Mutating a nanobody against a Nocardioides nuclear transport factor 2 family protein

A lone arginine stands beside an aspartate and a largely nonpolar helical patch on the target, a nuclear transport factor 2 family protein from Nocardioides. The structures and binding outcomes described here were all computed by a prediction model, and none was measured.

Target sequence: MDPHAPGPRSEAVLRRYAAALDARDWHDLAGCLAPDFTSLLVHTGERFDALGHVALTRDYPGAWRVTLEDVVTDGVRAAGRARVTDGASTFHVALFATVGGDALVELVEVWTESEQPPPDRST

Starting nanobody: QVQLVESGGGLVQSGDSLRLSCTASGRIEDFLFVGWYRQAPGKRRELVADIGFFGYKDYADSVKGRFTISRDNTKDTVYLQMNSLKPEDTAVYYCNALAIYDSEDYWGKGTQVTVSS

Predicted structure:
């Protein structure tokens, strides 16, 4: 590993994607997605192309903030963990990204339900 | 390349209604959003209303309950129904749309709305 080289390309693309999403910068967000981009929402089985994916986010009501909390990568693929909140409800999402060139080709999302208080585990 | 053409502006009295139309030269349903901005003299251009790909409608607080945005995909047209108009609504109204992979938003040339007291 060259210690002066930029970080892995897949990590950089995923971080740019999350930042654009958080900023609601639809132009930058679309620029993160390849023309043949596809996404899968695992918990619903829904699949989207680039337009549908961006539109799903934009058209969802509320003032959502996105924080990418961790990223691991093998260079081409990255797995990220993000926190998504409007201040009242908080969700966590695992993001499995595949990169081609400087853009996402595939994004698989695994969402939690809304954050809940810890269950009572006393006996 | 898509062109957006506004119509329906004019001079009306306070309390009157107007309906603006924005017709696209391409398929309106292929945009991430289509909507309306307005600019009054000496003010910044501000969002009035837009309608997204999945049909979600967003309105500026100053127009909620008075303005209604709608879309007719068969005519490639977006409408802004403006009821209970006030002098503060006086502005040039611009149609605006974003196609996801184009480098810039599309803008119409604008239509003047003037509300006299």
């Amino acid at each position: 590993m060259d210690p002066h080289a930029p970080g892995p390309r897949s990590e950089a693309v995923l971080r740019r994607y999350a930042a654009a999403l958080d900023a609601r910068d639809w132009h930058d967000l679309a620029g993160c997605l390849a023309p043949d981009f596809t996404s899968l929402l695992v918990h619903t089985g829904e699949r989207f192309d680039a337009l549908g994916h961006v539109a799903l986010t934009r058209d969802y009501p509320g003032a959502w903030r996105v924080t990418l909390e961790d990223v691991v990568t093998d260079g081409v693929r990255a797995a990220g963990r993000a926190r998504v909140t409007d201040g009242a409800s908080t969700f966590h999402v695992a993001l499995f990204a595949t990169v081609g060139g400087d853009a996402l080709v595939e994004l698989v999302e695994v969402w939690t339900e809304s954050e809940q208080p810890p269950p009572d585990r006393s006996t | 390349q898509v062109q957006l053409v506004e119509s329906g502006g004019g001079l009306v009295q306070s309390g009157d209604s107007l309906r603006l139309s924005c017709t696209a030269s391409g398929r309106i349903e292929d945009f991430l959003f289509v909507g309306w901005y307005r600019q009054a003299p000496g003010k910044r251009r501000e969002l009035v209303a837009d309608i997204g790909f999945f049909g979600y409608k967003d309105y500026a607080d100053s127009v909620k309950g008075r303005f209604t945005i709608s879309r007719d995909n068969t005519k490639d047209t977006v409408y802004l129904q403006m009821n209970s108009l006030k002098p503060e609504d006086t502005a040039v109204y611009y149609c605006n749309a974003l196609a996801i992979y184009d480098s810039e938003d599309y803008w119409g040339k604008g239509t003047q709305v003037t509300v006299s007291s």

Numbering runs sequentially along each chain, without an antibody scheme. At the start, that arginine, target R58, formed a salt bridge with binder D50 and touched L32 and F33 of CDR1. In CDR2, F53, F54 and Y56 lay along the target from L51 to P61. In CDR3, I100 and Y101 covered the area around target A30, P35 and A50. Each round mutated the baseline, meaning the best design so far.

Round 1. F53H was predicted to improve binding and became the baseline. Histidine kept the contacts with target L51 and A55, while binder F54 traded packing against target D59 for target G52. Both binder residues lost their backbone hydrogen bonds to D59, so the contacts did not readily explain the gain. A smaller, more polar ring may suit this spot.

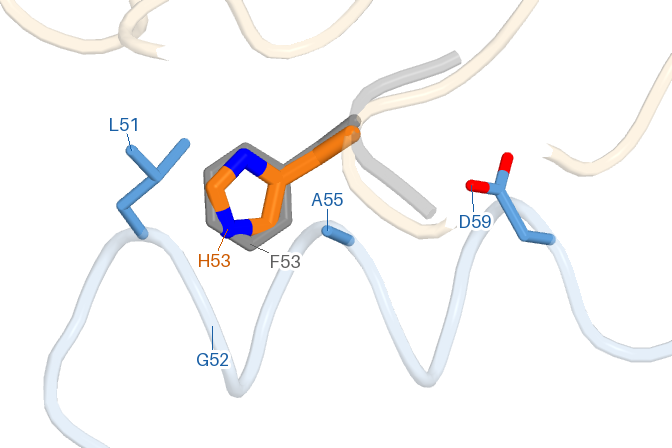
F53H beside target L51, G52, A55 and D59, with the old side chain gray, the new one orange and target residues blue. The close-ups each come from a single predicted structure, whose polar contacts are dashed; a bond that most other predictions lack is treated as absent in the text.

Round 2. S103V left computed binding about the same and was not kept. Serine had only grazed target H27, whereas valine made a backbone hydrogen bond to it, with no evident benefit.

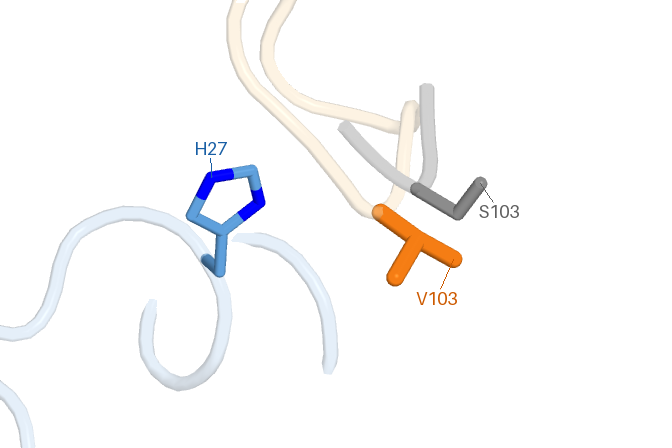
S103V beside target H27.

Round 3. L98F was predicted to boost binding and was carried forward. Leucine had rested only against target H27, while phenylalanine also reached W26 and A30, suggesting that a broad, flat ring covered this helix better. In CDR2, binder H53 and F54 regained their backbone hydrogen bonds to target D59, and F54 settled against D59 again while leaving target F48.

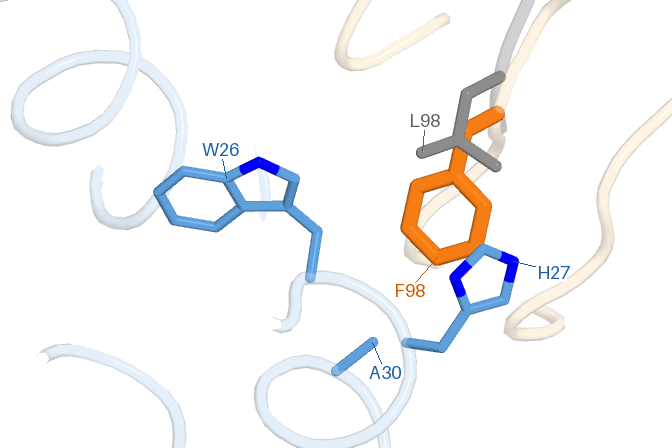
L98F with target W26, H27 and A30.

Round 4. L32K brought a large predicted loss and was dropped. Leucine had sat amid target W26, L51, V54, A55 and R58, and with lysine the nanobody could not be placed reliably. Burying a positive charge among nonpolar side chains, next to an arginine, was the likely cost.

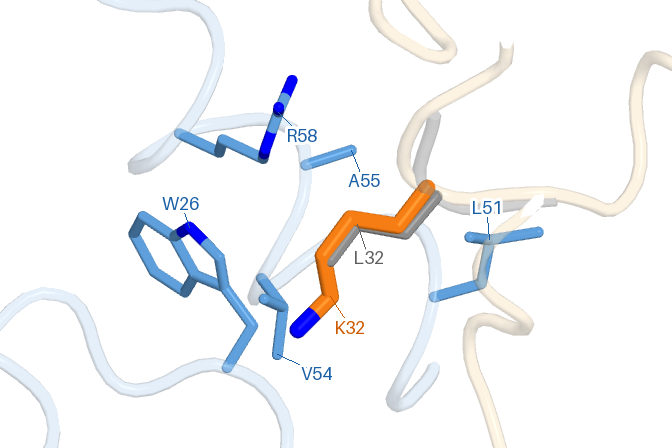
L32K laid onto the baseline pose, with target W26, L51, V54, A55 and R58.

Round 5. F54Y, Y56G and S103V together gave a predicted gain, and all were kept. Binder Y54 preserved the phenylalanine's contacts, G56 gave up packing against target D59 and P61, and V103 met target A30. Elsewhere, binder F33 reached target W26, and binder Y101 hydrogen-bonded to target D49 and leaned on A50. The loops may have settled more snugly, but no single mutation could be credited, and S103V had been neutral on an earlier baseline.

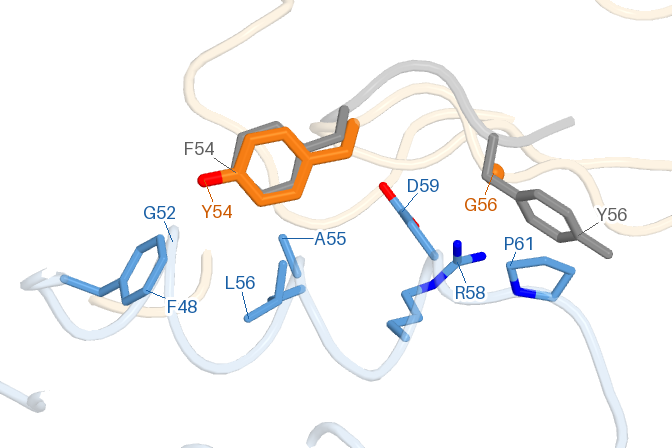
F54Y and Y56G with target G52, A55, L56, R58, D59 and P61.

Round 6. D30E, F33V and G56A made no appreciable difference to predicted binding, so the baseline stood. Binder residue 30 stayed at the fringe of target L51. Valine held on to target R58 but lost W26, and alanine added contact with target D59. These changes were either minor or offset one another.

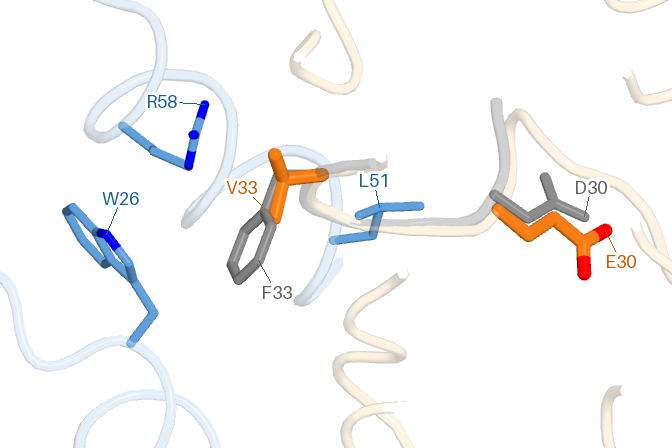
F33V and D30E near target W26, L51 and R58.

Round 7. With L32F, Y54M and V103T, computed binding went down sharply, and the set was discarded. Binder F32 left target W26, A55 and R58 for A30 and A50. Methionine lost target L56 and D59, and threonine only brushed A30. The backbone hydrogen bonds from binder residues 53 to 55 to target D59 all disappeared. A bulky ring at 32 may have displaced the nanobody, though that mutation was not tested alone.

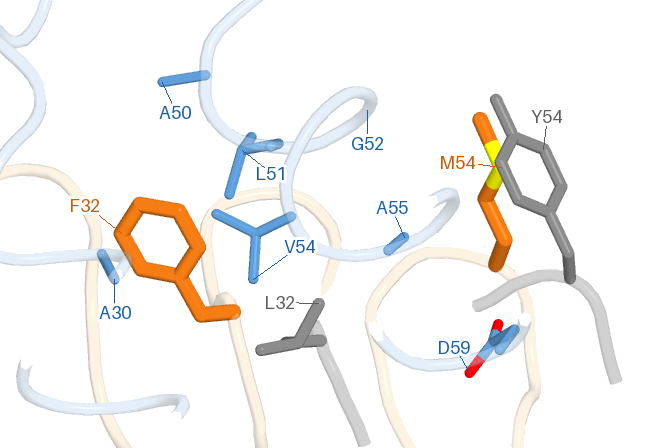
L32F and Y54M with target A30, A50, L51, G52, V54, A55 and D59.

Round 8. F98E was expected to reduce affinity greatly and was rejected. Glutamate hydrogen-bonded to target H27 but no longer covered W26 or A30. Binder F33 and V103 also lost their hold on those residues, and binder D105 lost its hydrogen bond to H27. A new polar contact was apparently a poor exchange for nonpolar coverage of this helix.

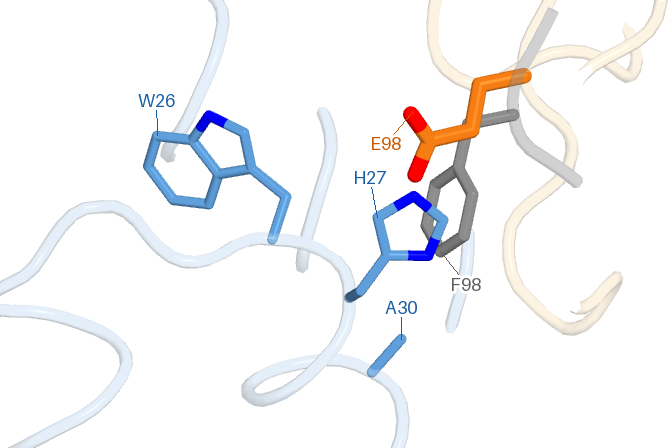
F98E with target W26, H27 and A30.

Round 9. F33L was predicted to leave binding essentially unchanged and was not adopted. Leucine touched target W26 and R58 as phenylalanine had, suggesting that an aromatic ring was unnecessary here. Target R58 gained a backbone hydrogen bond from binder G56 and lost contact with binder L32.

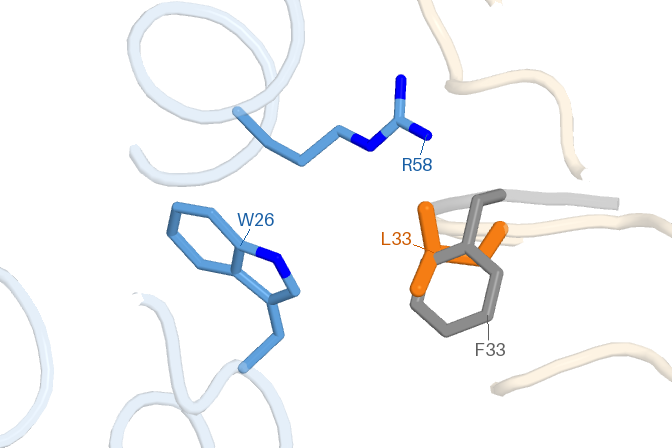
F33L beside target W26 and R58.

Round 10. After I51D, Y54W and D105Y, computed binding held level, and the baseline stayed. Tryptophan added contact with target F48 and a hydrogen bond to the backbone of target G52. Tyrosine gave up the aspartate's hydrogen bond to target H27, and binder residue 51 remained peripheral. Binder G56, Y101 and V103 also picked up contacts, so a busier interface did not by itself mean a predicted gain.

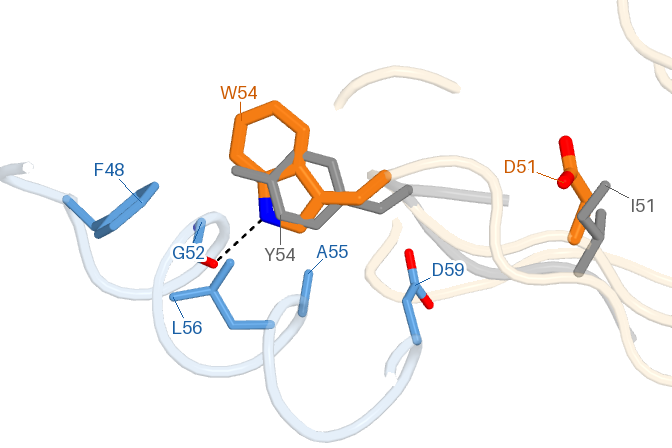
Y54W and I51D with target F48, G52, A55, L56 and D59.

Round 11. H53W was predicted to impair binding severely and was set aside. Tryptophan kept the histidine's contacts and took over target G52 from binder Y54. That was little visible change for so large an effect, but crowding of the neighboring tyrosine would fit the preference for a smaller ring in round 1.

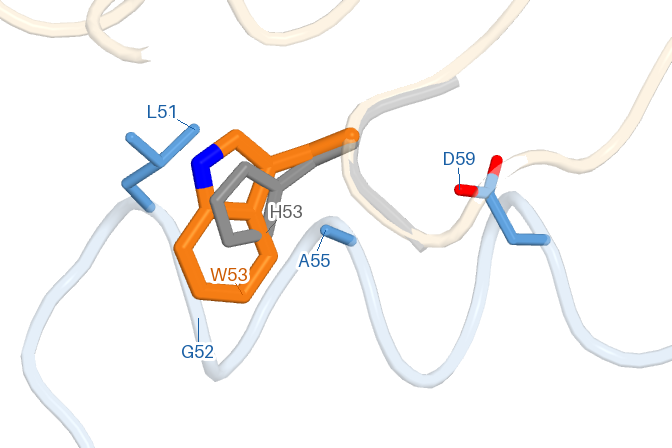
H53W with target L51, G52, A55 and D59.

Round 12. I51V had no clear effect on expected affinity and was not retained. Both side chains scarcely reached target R58, consistent with a position that contributed little to the interface.

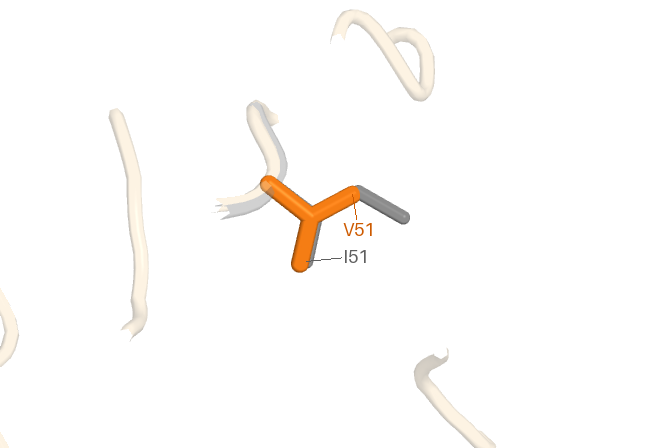
I51V, with no target residue near enough to draw.

Round 13. F33L, G52K and Y101G produced a large predicted loss and were abandoned. No dependable pose emerged, so new contacts could not be read. Glycine removed the ring that had lain on target A50 and L51 and bonded to D49, while lysine put a positive charge near target R58. Since F33L alone had been neutral, the other mutations were the likelier causes.

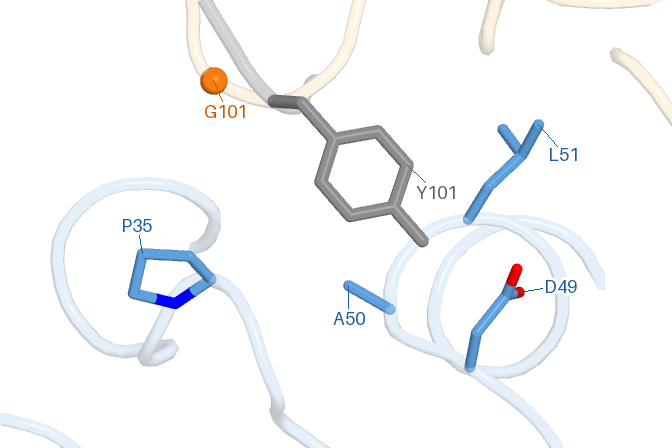
Y101G laid onto the baseline pose, with target P35, D49, A50 and L51.

Round 14. L32V, G52E and I100Y were predicted to diminish binding greatly and were not kept. The nanobody's position was again uncertain. Valine may have been too short for the leucine's pocket, glutamate too close to target D59, or tyrosine too large for the isoleucine's seat on target A30, L51 and V54. These possibilities could not be separated.

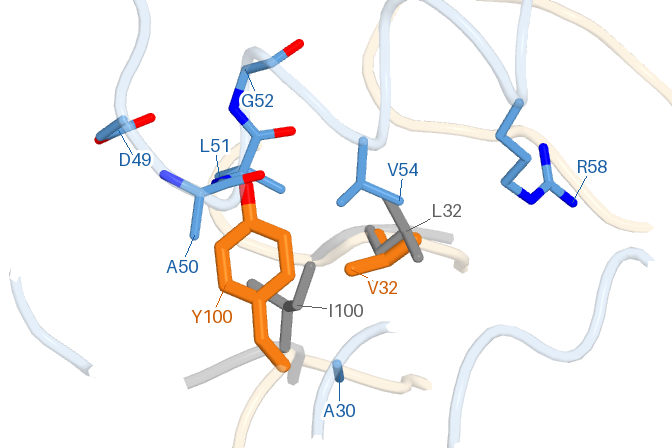
I100Y and L32V laid onto the baseline pose, near target A30, A50, L51, V54 and R58.

Round 15. H53Y, Y54F and Y101T were expected to reduce affinity, and the baseline remained. Threonine made no lasting contact, forfeiting the tyrosine's hydrogen bonds to target D49 and the A50 backbone. Binder Y53 spread onto target G52, as tryptophan had, while binder F54 kept the contacts of Y54. This pointed to positions 101 and 53 without isolating either.

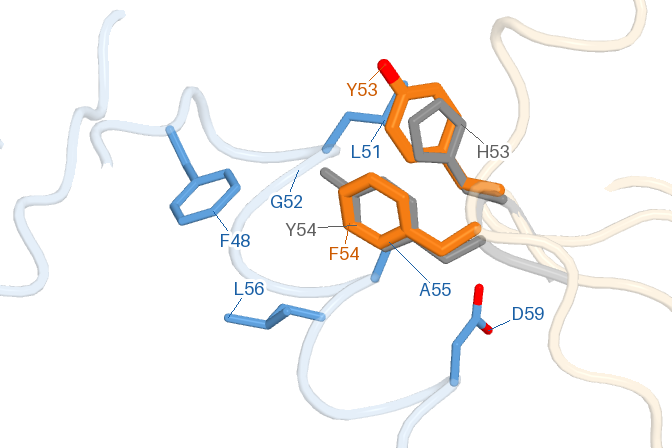
Y54F and H53Y with target F48, L51, G52, A55, L56 and D59.

Round 16. With F98W, I100W and Y101I, computed binding went down steeply, and none was carried forward. Binder W98 hydrogen-bonded to target H27 but lost A30, binder W100 exchanged target V54 for A50, and I101 found no stable partner. As in round 8, binder F33, V103 and D105 lost contacts with target W26, A30 and H27, respectively. Excess bulk in CDR3 and the missing tyrosine could both have contributed.

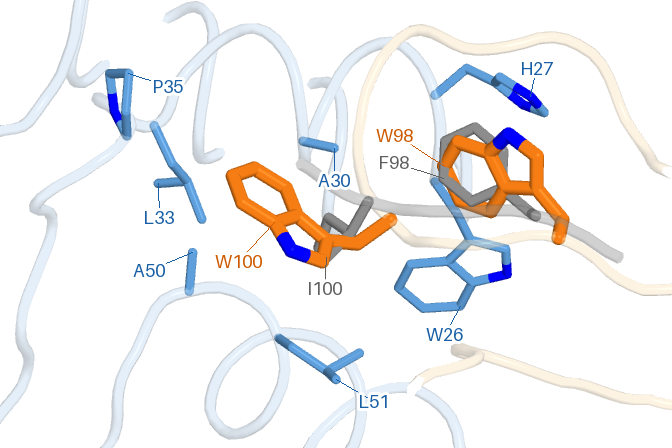
I100W and F98W with target W26, H27, A30, L33, P35, A50 and L51.

Round 17. G52D in the binder led to a large predicted loss and was rejected. Glycine had hardly touched target R58 and D59. Aspartate formed a salt bridge with R58 but also sat near the like charge of D59. Binder L32 lost target W26 and R58, and binder H53 lost target A55. Repulsion, or simply a side chain in a tight space, probably outweighed the new bridge.

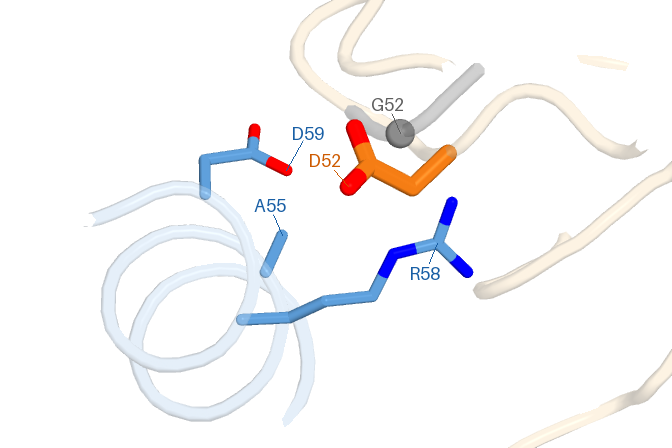
Binder G52D with target A55, R58 and D59.

The best design overall was the baseline from round 5, carrying F53H, F54Y, Y56G, L98F and S103V. It showed a large predicted gain over the start, and its interface was modelled with confidence.

Final nanobody: QVQLVESGGGLVQSGDSLRLSCTASGRIEDFLFVGWYRQAPGKRRELVADIGHYGGKDYADSVKGRFTISRDNTKDTVYLQMNSLKPEDTAVYYCNAFAIYDVEDYWGKGTQVTVSS

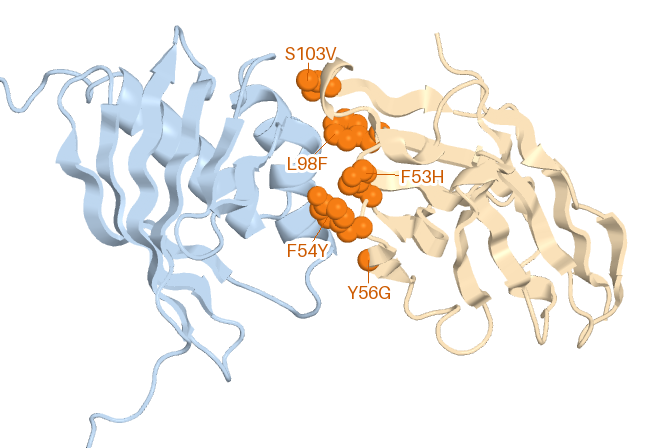
The whole final complex, with the target pale blue, the binder pale orange and side chains that differ from the start as orange spheres.

For this target, the predictions favored a closely fitted nonpolar center with polar contacts around it. In the binder, that meant leucine at 32 between target W26 and the helix bearing L51 and R58, phenylalanine at 98 across target W26, H27 and A30, and isoleucine at 100 against target A30, L51 and V54. Tyrosine at 101 offered both packing and hydrogen bonds at target D49 and A50, although positions 100 and 101 were only ever mutated alongside others.

In CDR2, the predictions favored a compact histidine at 53, an aromatic ring at 54 and glycine at 52, with the loop backbone bonded to target D59. Binder D50 kept its salt bridge to target R58 but was never varied. Binder positions 33, 51 and 103 tolerated modest changes. The predictions argued against lysine at 32, glutamate at 98, charged side chains at 52 and large rings at 53, and against gaining a hydrogen bond or salt bridge at the expense of central packing.